# Antibody variants against Pcc1

The target was the KEOPS complex subunit Pcc1 from Thermococci.

Target sequence: MKPKRVQGKIVIEFPSEDIAEVVYTSVLYEHVSVPYRRSRVNFRREGRRIVLEIEANDSSAMRGTVNSYLRWIKVALDVLNI

Starting antibody Fv (chains H: and L:, each numbered sequentially): VH: QVQLQESGPGLVAPSQSLSITCTVSGFILDQYIMNWVRQPPGKGLEWLGMIAGSTYTSYNSALKSRLSISKDNSKSQVFLKMNSLHTDDTARYYCARNGFGRMAYWGQGTTLTVSS VL: DIVLTQSPASLSASVGETVTITCRASGNIDDNLAWYQQKQGKSPQLLVYSADDLEDGVPSRFSGSGSGTQYSLKINSLQPEDFGSYYCQHDQPSYNTFGGGTKLEIK

Modelled complex:
């Protein structure tokens, strides 16, 4: 029997579709540039929302993945002076 | 449900260009990474490239100079263009959707023959 | 670029046997290894991802293992529907490579 996976979903809503699109495009480069290590992620935009769906091996991997994506989003927002 | 269907010209002469279309349904194209893979008759699978978001593309390094992948989200279509065709480009061409880093959904493929 | 070498290139086995197919990478791929089954005239079907994670709906008689540069797909108690070709893949978000394949035939 295989160990169970940890699953999570994060939805971040931005003030406009334009802002969400810029943040999404910036973070997409990070998303596609790193090997799959401890998690597998769907990363998408739905209008003003950015959606992360995460399947991680354990809670430590989930925390690391969430922290990485939130950091990348924060950097993108800082570049936009928001 | 999720469906992918490839279509293309079937037969093309050497030195010409190829354009193959992948038409999708059951999901929003722009929300997933889309891949192209080919398989010559009797041979193995060869990854060609991918497209993510509006403009991010990456290609098989050996073929990069001849490949272009684009999409039209309003038509739910992904396009593969390949220039300067050789007879070695004869293959079945697949599109595949990557979700959660898994290439789990494939079209049935379309056959391209490059012949004089 | 990572090169994947599958062995054996072909294999004959009987229903009920257990078989193992191997995939060797030219460098460490840190479990970024998937396995596919392809039946004659059909599209590839994902079996295993992340070296040992079974895709939903795949029978438990399939299992993946390995780490670093050495990986294996094991099929316990072969069934008639298991005959076909098997491919390993080094999967990354923006670049992928496939092994040369292993053809599994009924003895």
């Amino acid at each position: 029997m295989k160990p169970k996976r940890v699953q999570g979903k994060i939805v971040i809503e931005f003030p406009s579709e334009d802002i969400a699109e810029v943040v999404y495009t910036s973070v997409l480069y990070e998303h596609v540039s790193v090997p799959y290590r401890r998690s597998r992620v769907n990363f998408r935009r739905e209008g003003r929302r950015i959606v992360l769906e995460i399947e991680a091996n354990d809670s430590s991997a989930m925390r690391g993945t969430v922290n990485s994506y939130l950091r990348w989003i924060k950097v993108a927002l800082d570049v936009l002076n928001i | 449900q999720v469906q992918l269907q490839e279509s293309g010209p079937g037969l093309v002469a050497p030195s010409q260009s190829l354009s193959i279309t992948c038409t999708v349904s059951g999901f929003i194209l722009d929300q997933y990474i889309m891949n192209w893979v080919r398989q010559p008759p009797g041979k193995g699978l060869e990854w060609l490239g991918m497209i993510a978001g509006s403009t991010y593309t990456s290609y098989n390094s050996a073929l990069k100079s001849r490949l272009s992948i684009s999409k039209d989200n309003s038509k739910s279509q992904v396009f593969l263009k390949m220039n300067s065709l050789h007879t070695d480009d004869t293959a079945r061409y697949y599109c595949a959707r990557n979700g959660f880093g898994r290439m789990a959904y494939w079209g049935q493929g379309t056959t391209l023959t490059v012949s004089s | 670029d990572i090169v994947l070498t599958q062995s054996p290139a072909s294999l004959s086995a009987s229903v009920g046997e257990t078989v193992t197919i191997t995939c060797r990478a030219s460098g460490n791929i840190d479990d970024n290894l998937a396995w596919y089954q392809q039946k004659q005239g059909k599209s590839p079907q994902l079996l295993v991802y992340s070296a040992d994670d079974l895709e939903d709906g795949v029978p438990s008689r399939f299992s993946g293992s390995g780490s670093g540069t050495q990986y294996s797909l094991k099929i316990n108690s072969l069934q008639p529907e298991d005959f076909g070709s098997y491919y390993c893949q080094h999967d990354q978000p923006s670049y992928n490579t496939f092994g040369g394949g292993t053809k599994l035939e009924i003895k």

All structures and binding effects described here were computed, not measured.

## H:G99H + H:F100V

In CDR-H3, H:G99 grazed the target's N42 (target residues carry no prefix). H:F100 lay across R40, V41, N42 and E53 to E55, and hydrogen-bonded to N42 through its backbone. Predicted binding was much weaker than for the starting design, which remained the running best. Histidine bonded to N42 and E53, but valine reached only R40 and N42, and the H:G101 backbone bond to R40 disappeared. Valine was probably too short to span these strands.

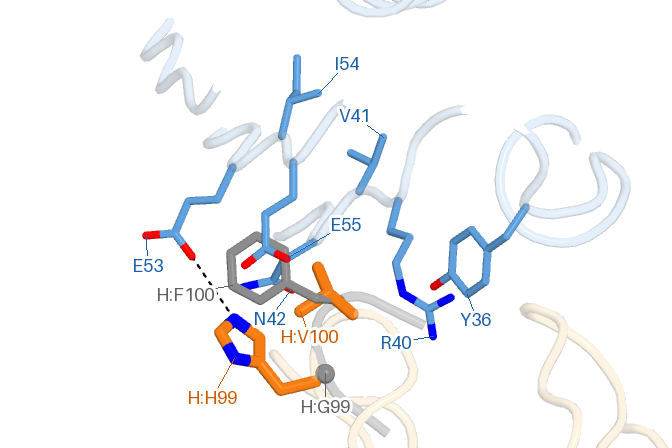
H:G99H and H:F100V near R40, N42 and E53, with old side chains gray, new ones orange and target residues blue. In every panel, a dashed line is a polar contact in that particular model; the text counts only contacts that most of the models share.

## H:F100Y + L:D91Q

H:F100 covered the target's strands, while L:D91 in CDR-L3 rested against Y36 and formed a salt bridge with R40. The pair weakened predicted binding. Tyrosine bonded to E53 but gave up V41 and I54, and glutamine only brushed Y36 and R40. Losing the salt bridge plausibly contributed.

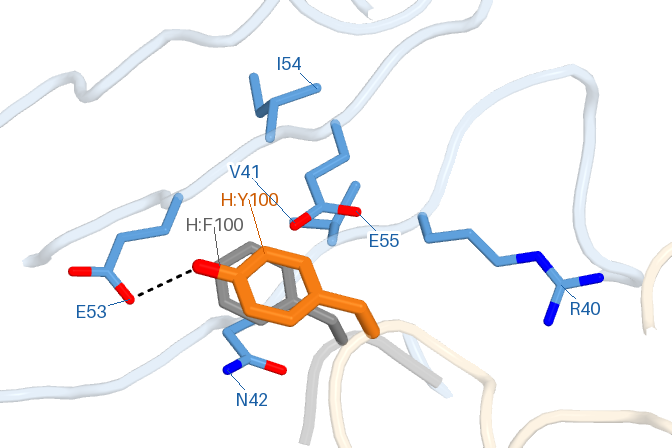
H:F100Y beside R40, N42, E53 and E55.

## H:F100R + L:L54I + L:S94E

Besides the strand-covering H:F100, this variant replaced L:L54, which had no stable contact, and L:S94, which touched V32 and bonded to its backbone. Predicted binding fell sharply. The complex could not be modelled reliably, so contacts offered no explanation.

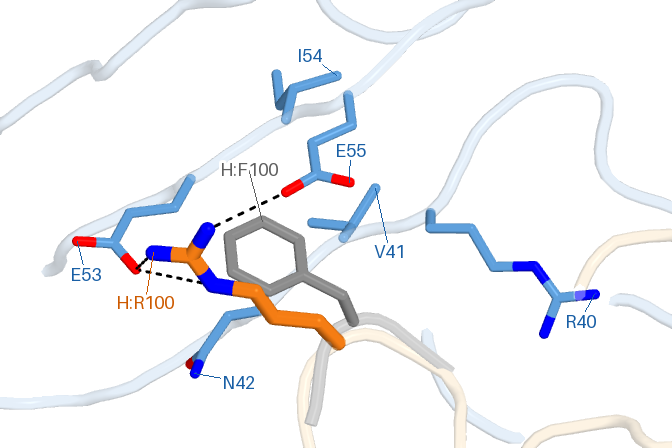
H:F100R with target residues R40 to N42 and E53 to E55.

## L:L54Y

L:L54 in CDR-L2 made no lasting contact with the target. Predicted binding was essentially unchanged, and leucine stayed. Tyrosine found no partner either, suggesting that this position lay outside the working interface.

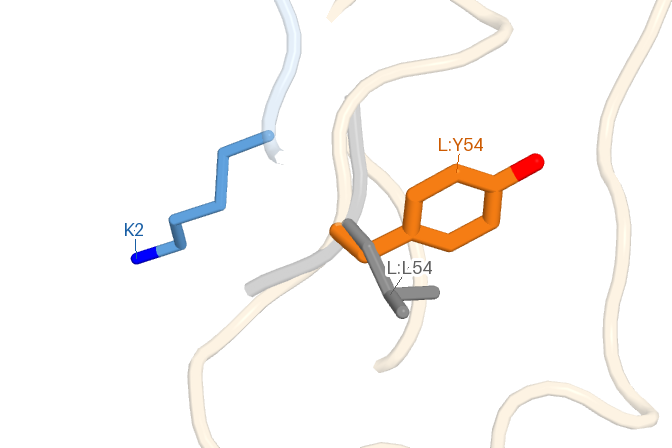
L:L54Y with the target's K2.

## H:F100L + L:P93Y

H:F100 lay on the strands, and L:P93 in CDR-L3 touched V32, V34 and Y36. Predicted binding was stronger, and this variant became the running best. Leucine still covered V41, N42, E53 and E55. Tyrosine kept proline's partners, added H31, and made hydrogen bonds to Y36 and the V41 backbone. Its longer reach and polar tip may have helped, although neither change was tested alone.

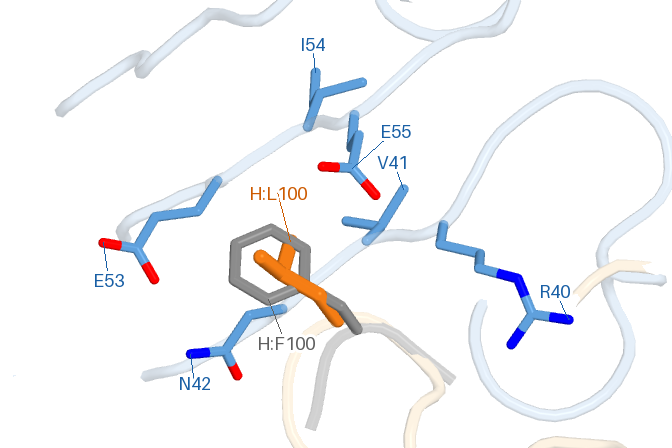
H:F100L beside V41, N42, E53 and E55.

## H:G101D + L:D56Y

The backbone of H:G101 bonded to R40, whereas L:D56 now only skimmed R5. The result was much weaker predicted binding. Aspartate lost the backbone bond and hardly engaged R37 or R40, despite their opposite charge, and tyrosine made no stable contact. The loop may have needed glycine's small size or flexibility to approach R40.

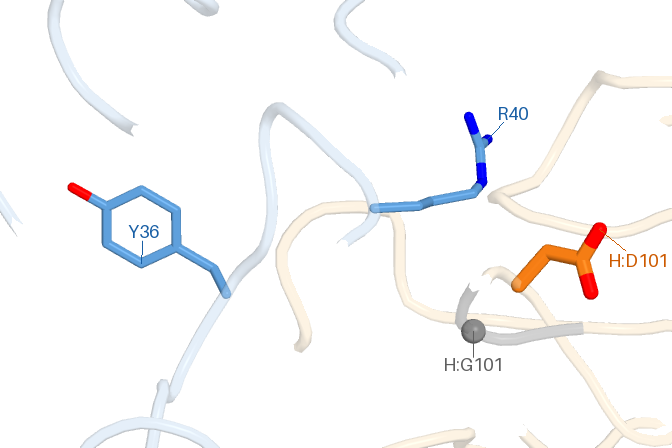
H:G101D near Y36 and R40.

## H:Q31H

H:Q31 in CDR-H1 leaned against R44. This single change strengthened predicted binding and joined the running best. Histidine kept R44, added E46 and gained a backbone hydrogen bond to N42. A compact, polar ring probably suited a strand surface bearing both charges.

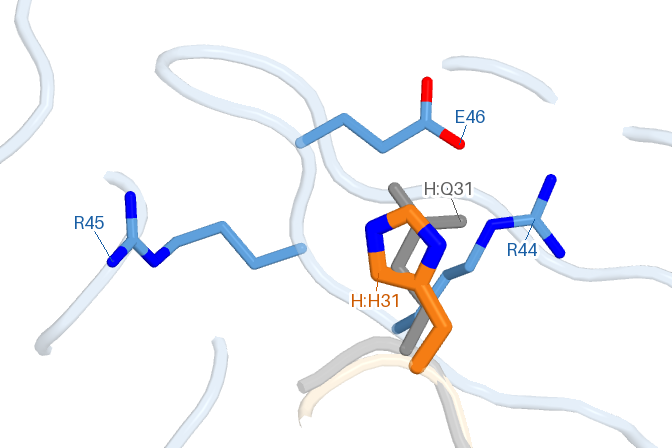
H:Q31H beside R44, R45 and E46.

## H:T55D

H:T55 in CDR-H2 had no consistent target partner. With aspartate there, predicted binding was much weaker. No dependable pose emerged, leaving the cause unexplained, but a position without direct contacts evidently still mattered.

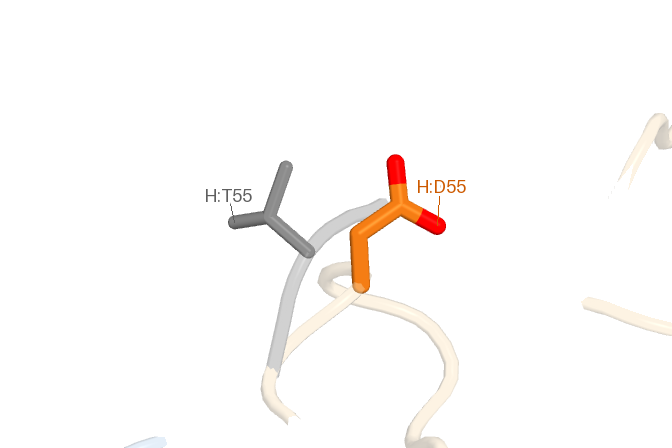
H:T55D laid onto the earlier design's pose, with no target residue close enough to draw.

## H:Y56H + H:G101L

H:Y56 in CDR-H2 sat against the helical residues Y29 and V32, and H:G101 supplied its backbone bond to R40. Together the changes greatly weakened predicted binding. Histidine retained both helix contacts, while leucine touched R40 without the bond. H:S54 also lost a hydrogen bond to E21. Glycine's replacement was again a likely cause, though not an isolated one.

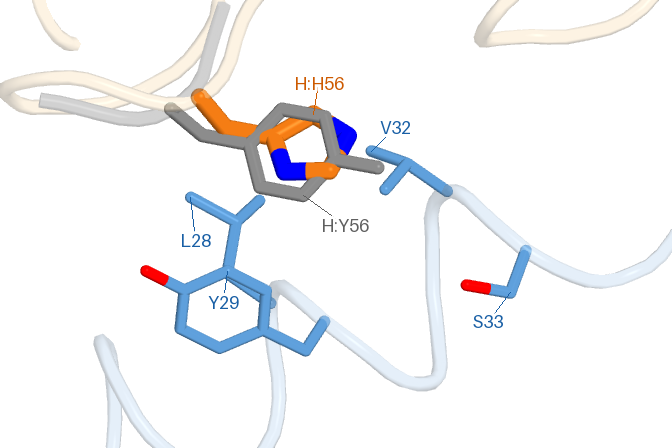
H:Y56H beside Y29 and V32.

## H:L100F + L:D91E + L:Y93G

H:L100 covered the strands, L:D91 paired with R40, and L:Y93 touched H31 and V32 and bonded to the V41 backbone. Predicted binding stayed about level, so the running best stood. Glycine gave up most of tyrosine's contacts. However, phenylalanine added R40, glutamate kept the salt bridge and reached Y36, and L:D53 paired with R5. Gains and losses may have cancelled.

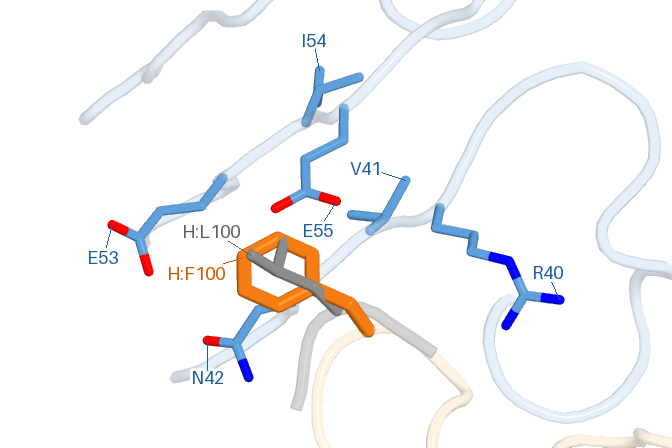
H:L100F beside R40, V41, N42, E53 and E55.

## H:H31E + H:L100F

H:H31 touched R44 and E46 and bonded to N42, while H:L100 lay on V41, N42, E53 and E55. Predicted binding came out weaker. Phenylalanine regained its original broad footprint, but glutamate lost the N42 bond and sat close to E46. Repulsion between those two acids was a likely cost.

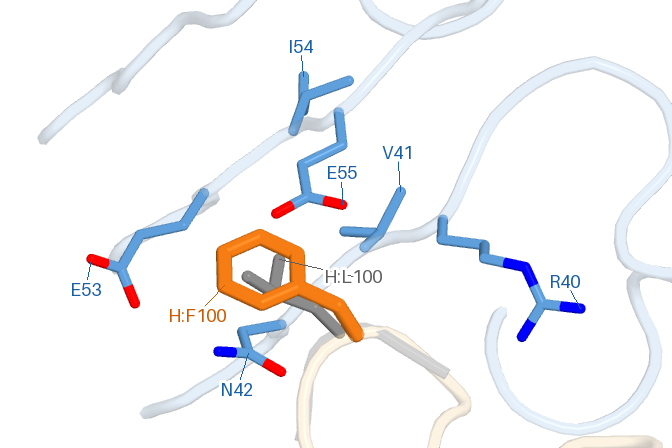
H:L100F against R40 to N42 and E53 to E55.

## L:D91E

L:D91 formed a salt bridge with R40. Lengthening it by one carbon made no appreciable difference to predicted binding, and the change was not kept. Glutamate preserved the bridge and added contact with Y36, suggesting that charge counted for more than length.

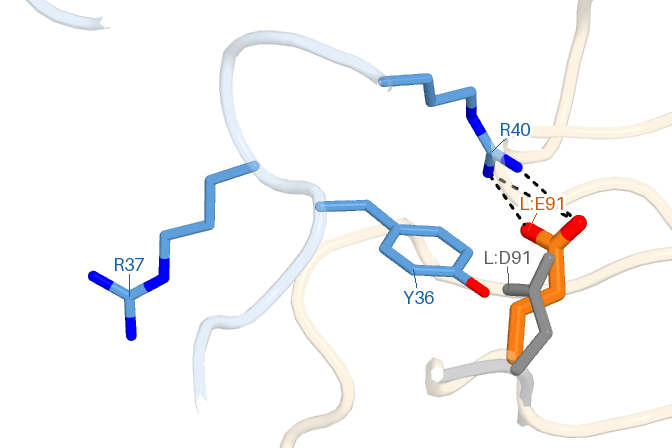
L:D91E near Y36, R37 and R40.

## H:Y32K + H:G101S + H:R102N

H:Y32 lightly touched N42, H:G101 bonded to R40, and H:R102 formed a salt bridge with E55 while lying near the like-charged R5. Predicted binding was far weaker. The model gave no trustworthy arrangement, so the loss could not be traced to particular contacts.

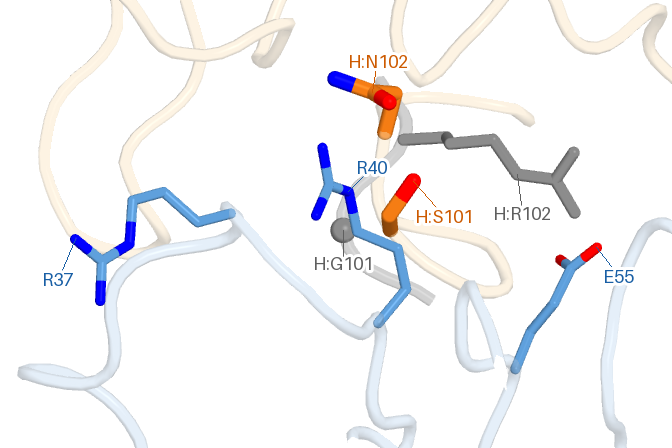
H:G101S and H:R102N with R37, R40 and E55.

## H:L100Y + H:R102E + L:D91K

H:L100 rested on the strands, H:R102 paired with E55, and L:D91 paired with R40. This combination, which reversed both charges, made predicted binding much weaker. The new glutamate bridged to R40 instead of E55, lysine touched only Y36, and tyrosine covered the strands but missed N42. The bonds from H:H31 to N42 and L:S50 to R40 also vanished. The new pairings apparently could not replace the original network.

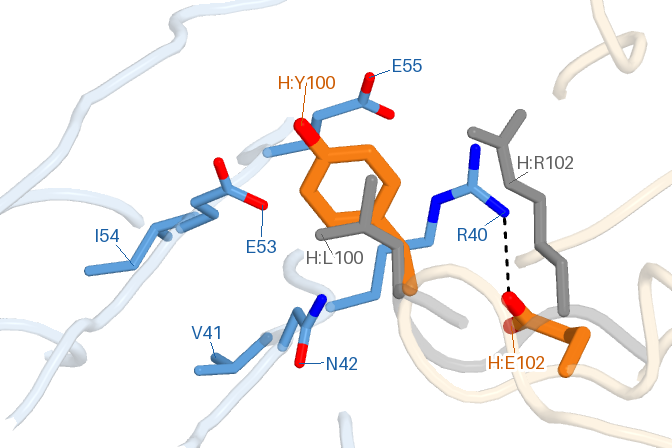
H:L100Y and H:R102E near R40, V41, E53 and E55.

## H:G99N + L:D91E + L:S94N

H:G99 grazed N42, L:D91 paired with R40, and L:S94 touched V32 and bonded to its backbone. Stronger predicted binding made this the running best. H:N99 hydrogen-bonded to N42, L:E91 kept the bridge and added Y36, and L:N94 preserved serine's interactions. Elsewhere, L:N32 bonded to R40 and L:D53 paired with R5. Because L:D91E alone had been neutral, the gain probably needed at least one of the asparagines.

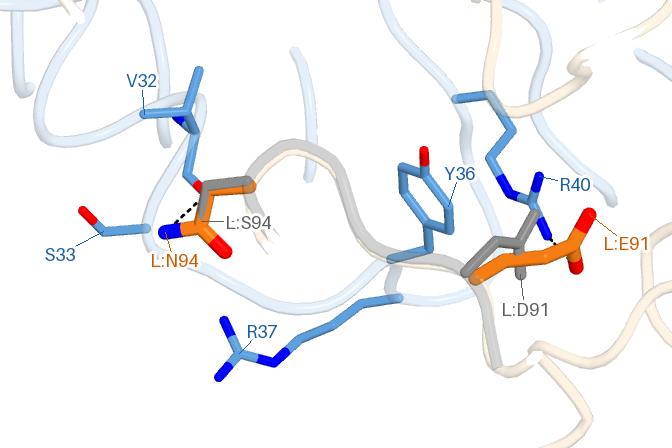
L:D91E and L:S94N near V32, Y36 and R40.

## H:N99F + H:G101T

H:N99 hydrogen-bonded to N42, and the H:G101 backbone to R40. Replacing both weakened predicted binding. Phenylalanine lay against N42 and E53, and threonine against R40, but both bonds were gone, as was the L:E91 salt bridge. Added bulk seemed a poor substitute for these polar links.

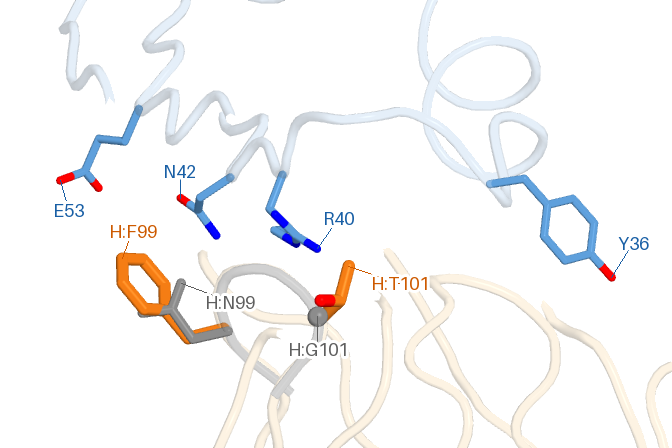
H:N99F and H:G101T near R40, N42 and E53.

## H:H31Y + L:L54H + L:E91N

H:H31 engaged N42, R44 and E46, L:L54 had no regular partner, and L:E91 held Y36 and R40. Predicted binding dropped steeply. The antibody shifted on the target, placing tyrosine against E21 and T25 and asparagine against V79, while L:H54 remained unengaged. Altering two anchors at once probably destabilized the original pose.

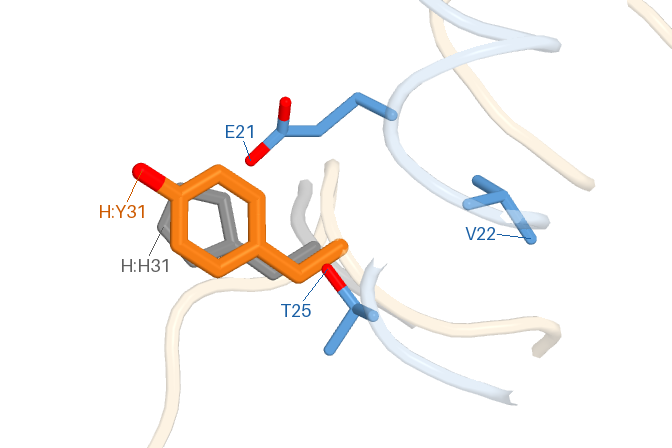
H:H31Y near E21, V22 and T25, with the old binder laid onto the new pose.

## What the predictions favor

The best design overall carried H:Q31H + H:G99N + H:F100L + L:D91E + L:P93Y + L:S94N. Its predicted binding was much stronger than the starting design's, and its interface was modelled with confidence.

Final sequence: VH: QVQLQESGPGLVAPSQSLSITCTVSGFILDHYIMNWVRQPPGKGLEWLGMIAGSTYTSYNSALKSRLSISKDNSKSQVFLKMNSLHTDDTARYYCARNNLGRMAYWGQGTTLTVSS VL: DIVLTQSPASLSASVGETVTITCRASGNIDDNLAWYQQKQGKSPQLLVYSADDLEDGVPSRFSGSGSGTQYSLKINSLQPEDFGSYYCQHEQYNYNTFGGGTKLEIK

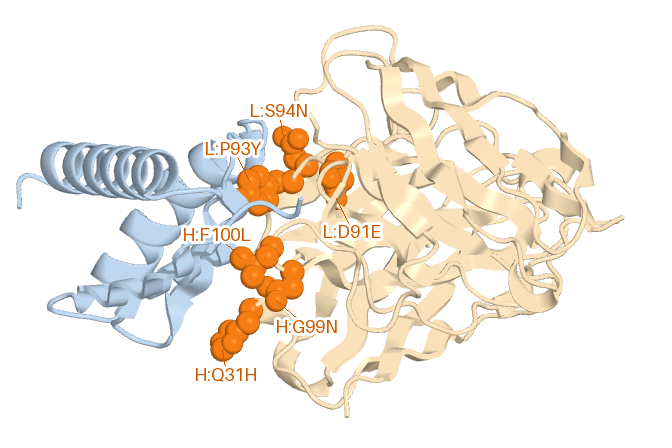
The final complex, with the target pale blue, the binder pale orange and side chains that differ from the start as orange spheres.

The predictions favored a polar network around the target's R40 and N42. R40 was held by an acid at L:91, either aspartate or glutamate, and by hydrogen bonds from L:N32, L:S50 and the H:G101 backbone. N42 was served by asparagine at H:99 and the backbone of histidine at H:31, a residue that also met R44 and E46. Between them, H:100 suited a sizeable nonpolar side chain, leucine or phenylalanine.

On the neighboring helix and loop, the favored design placed H:A52 against L28, H:Y56 against Y29 and V32, and tyrosine at L:93 across H31, V32 and Y36, although that tyrosine was not indispensable. A small polar residue at L:94 bonded to the V32 backbone.

The predictions argued against aspartate at H:55 and, from combined changes only, against replacing H:G101 or H:R102, removing the negative charge at L:91, or placing an acid at H:31 beside E46.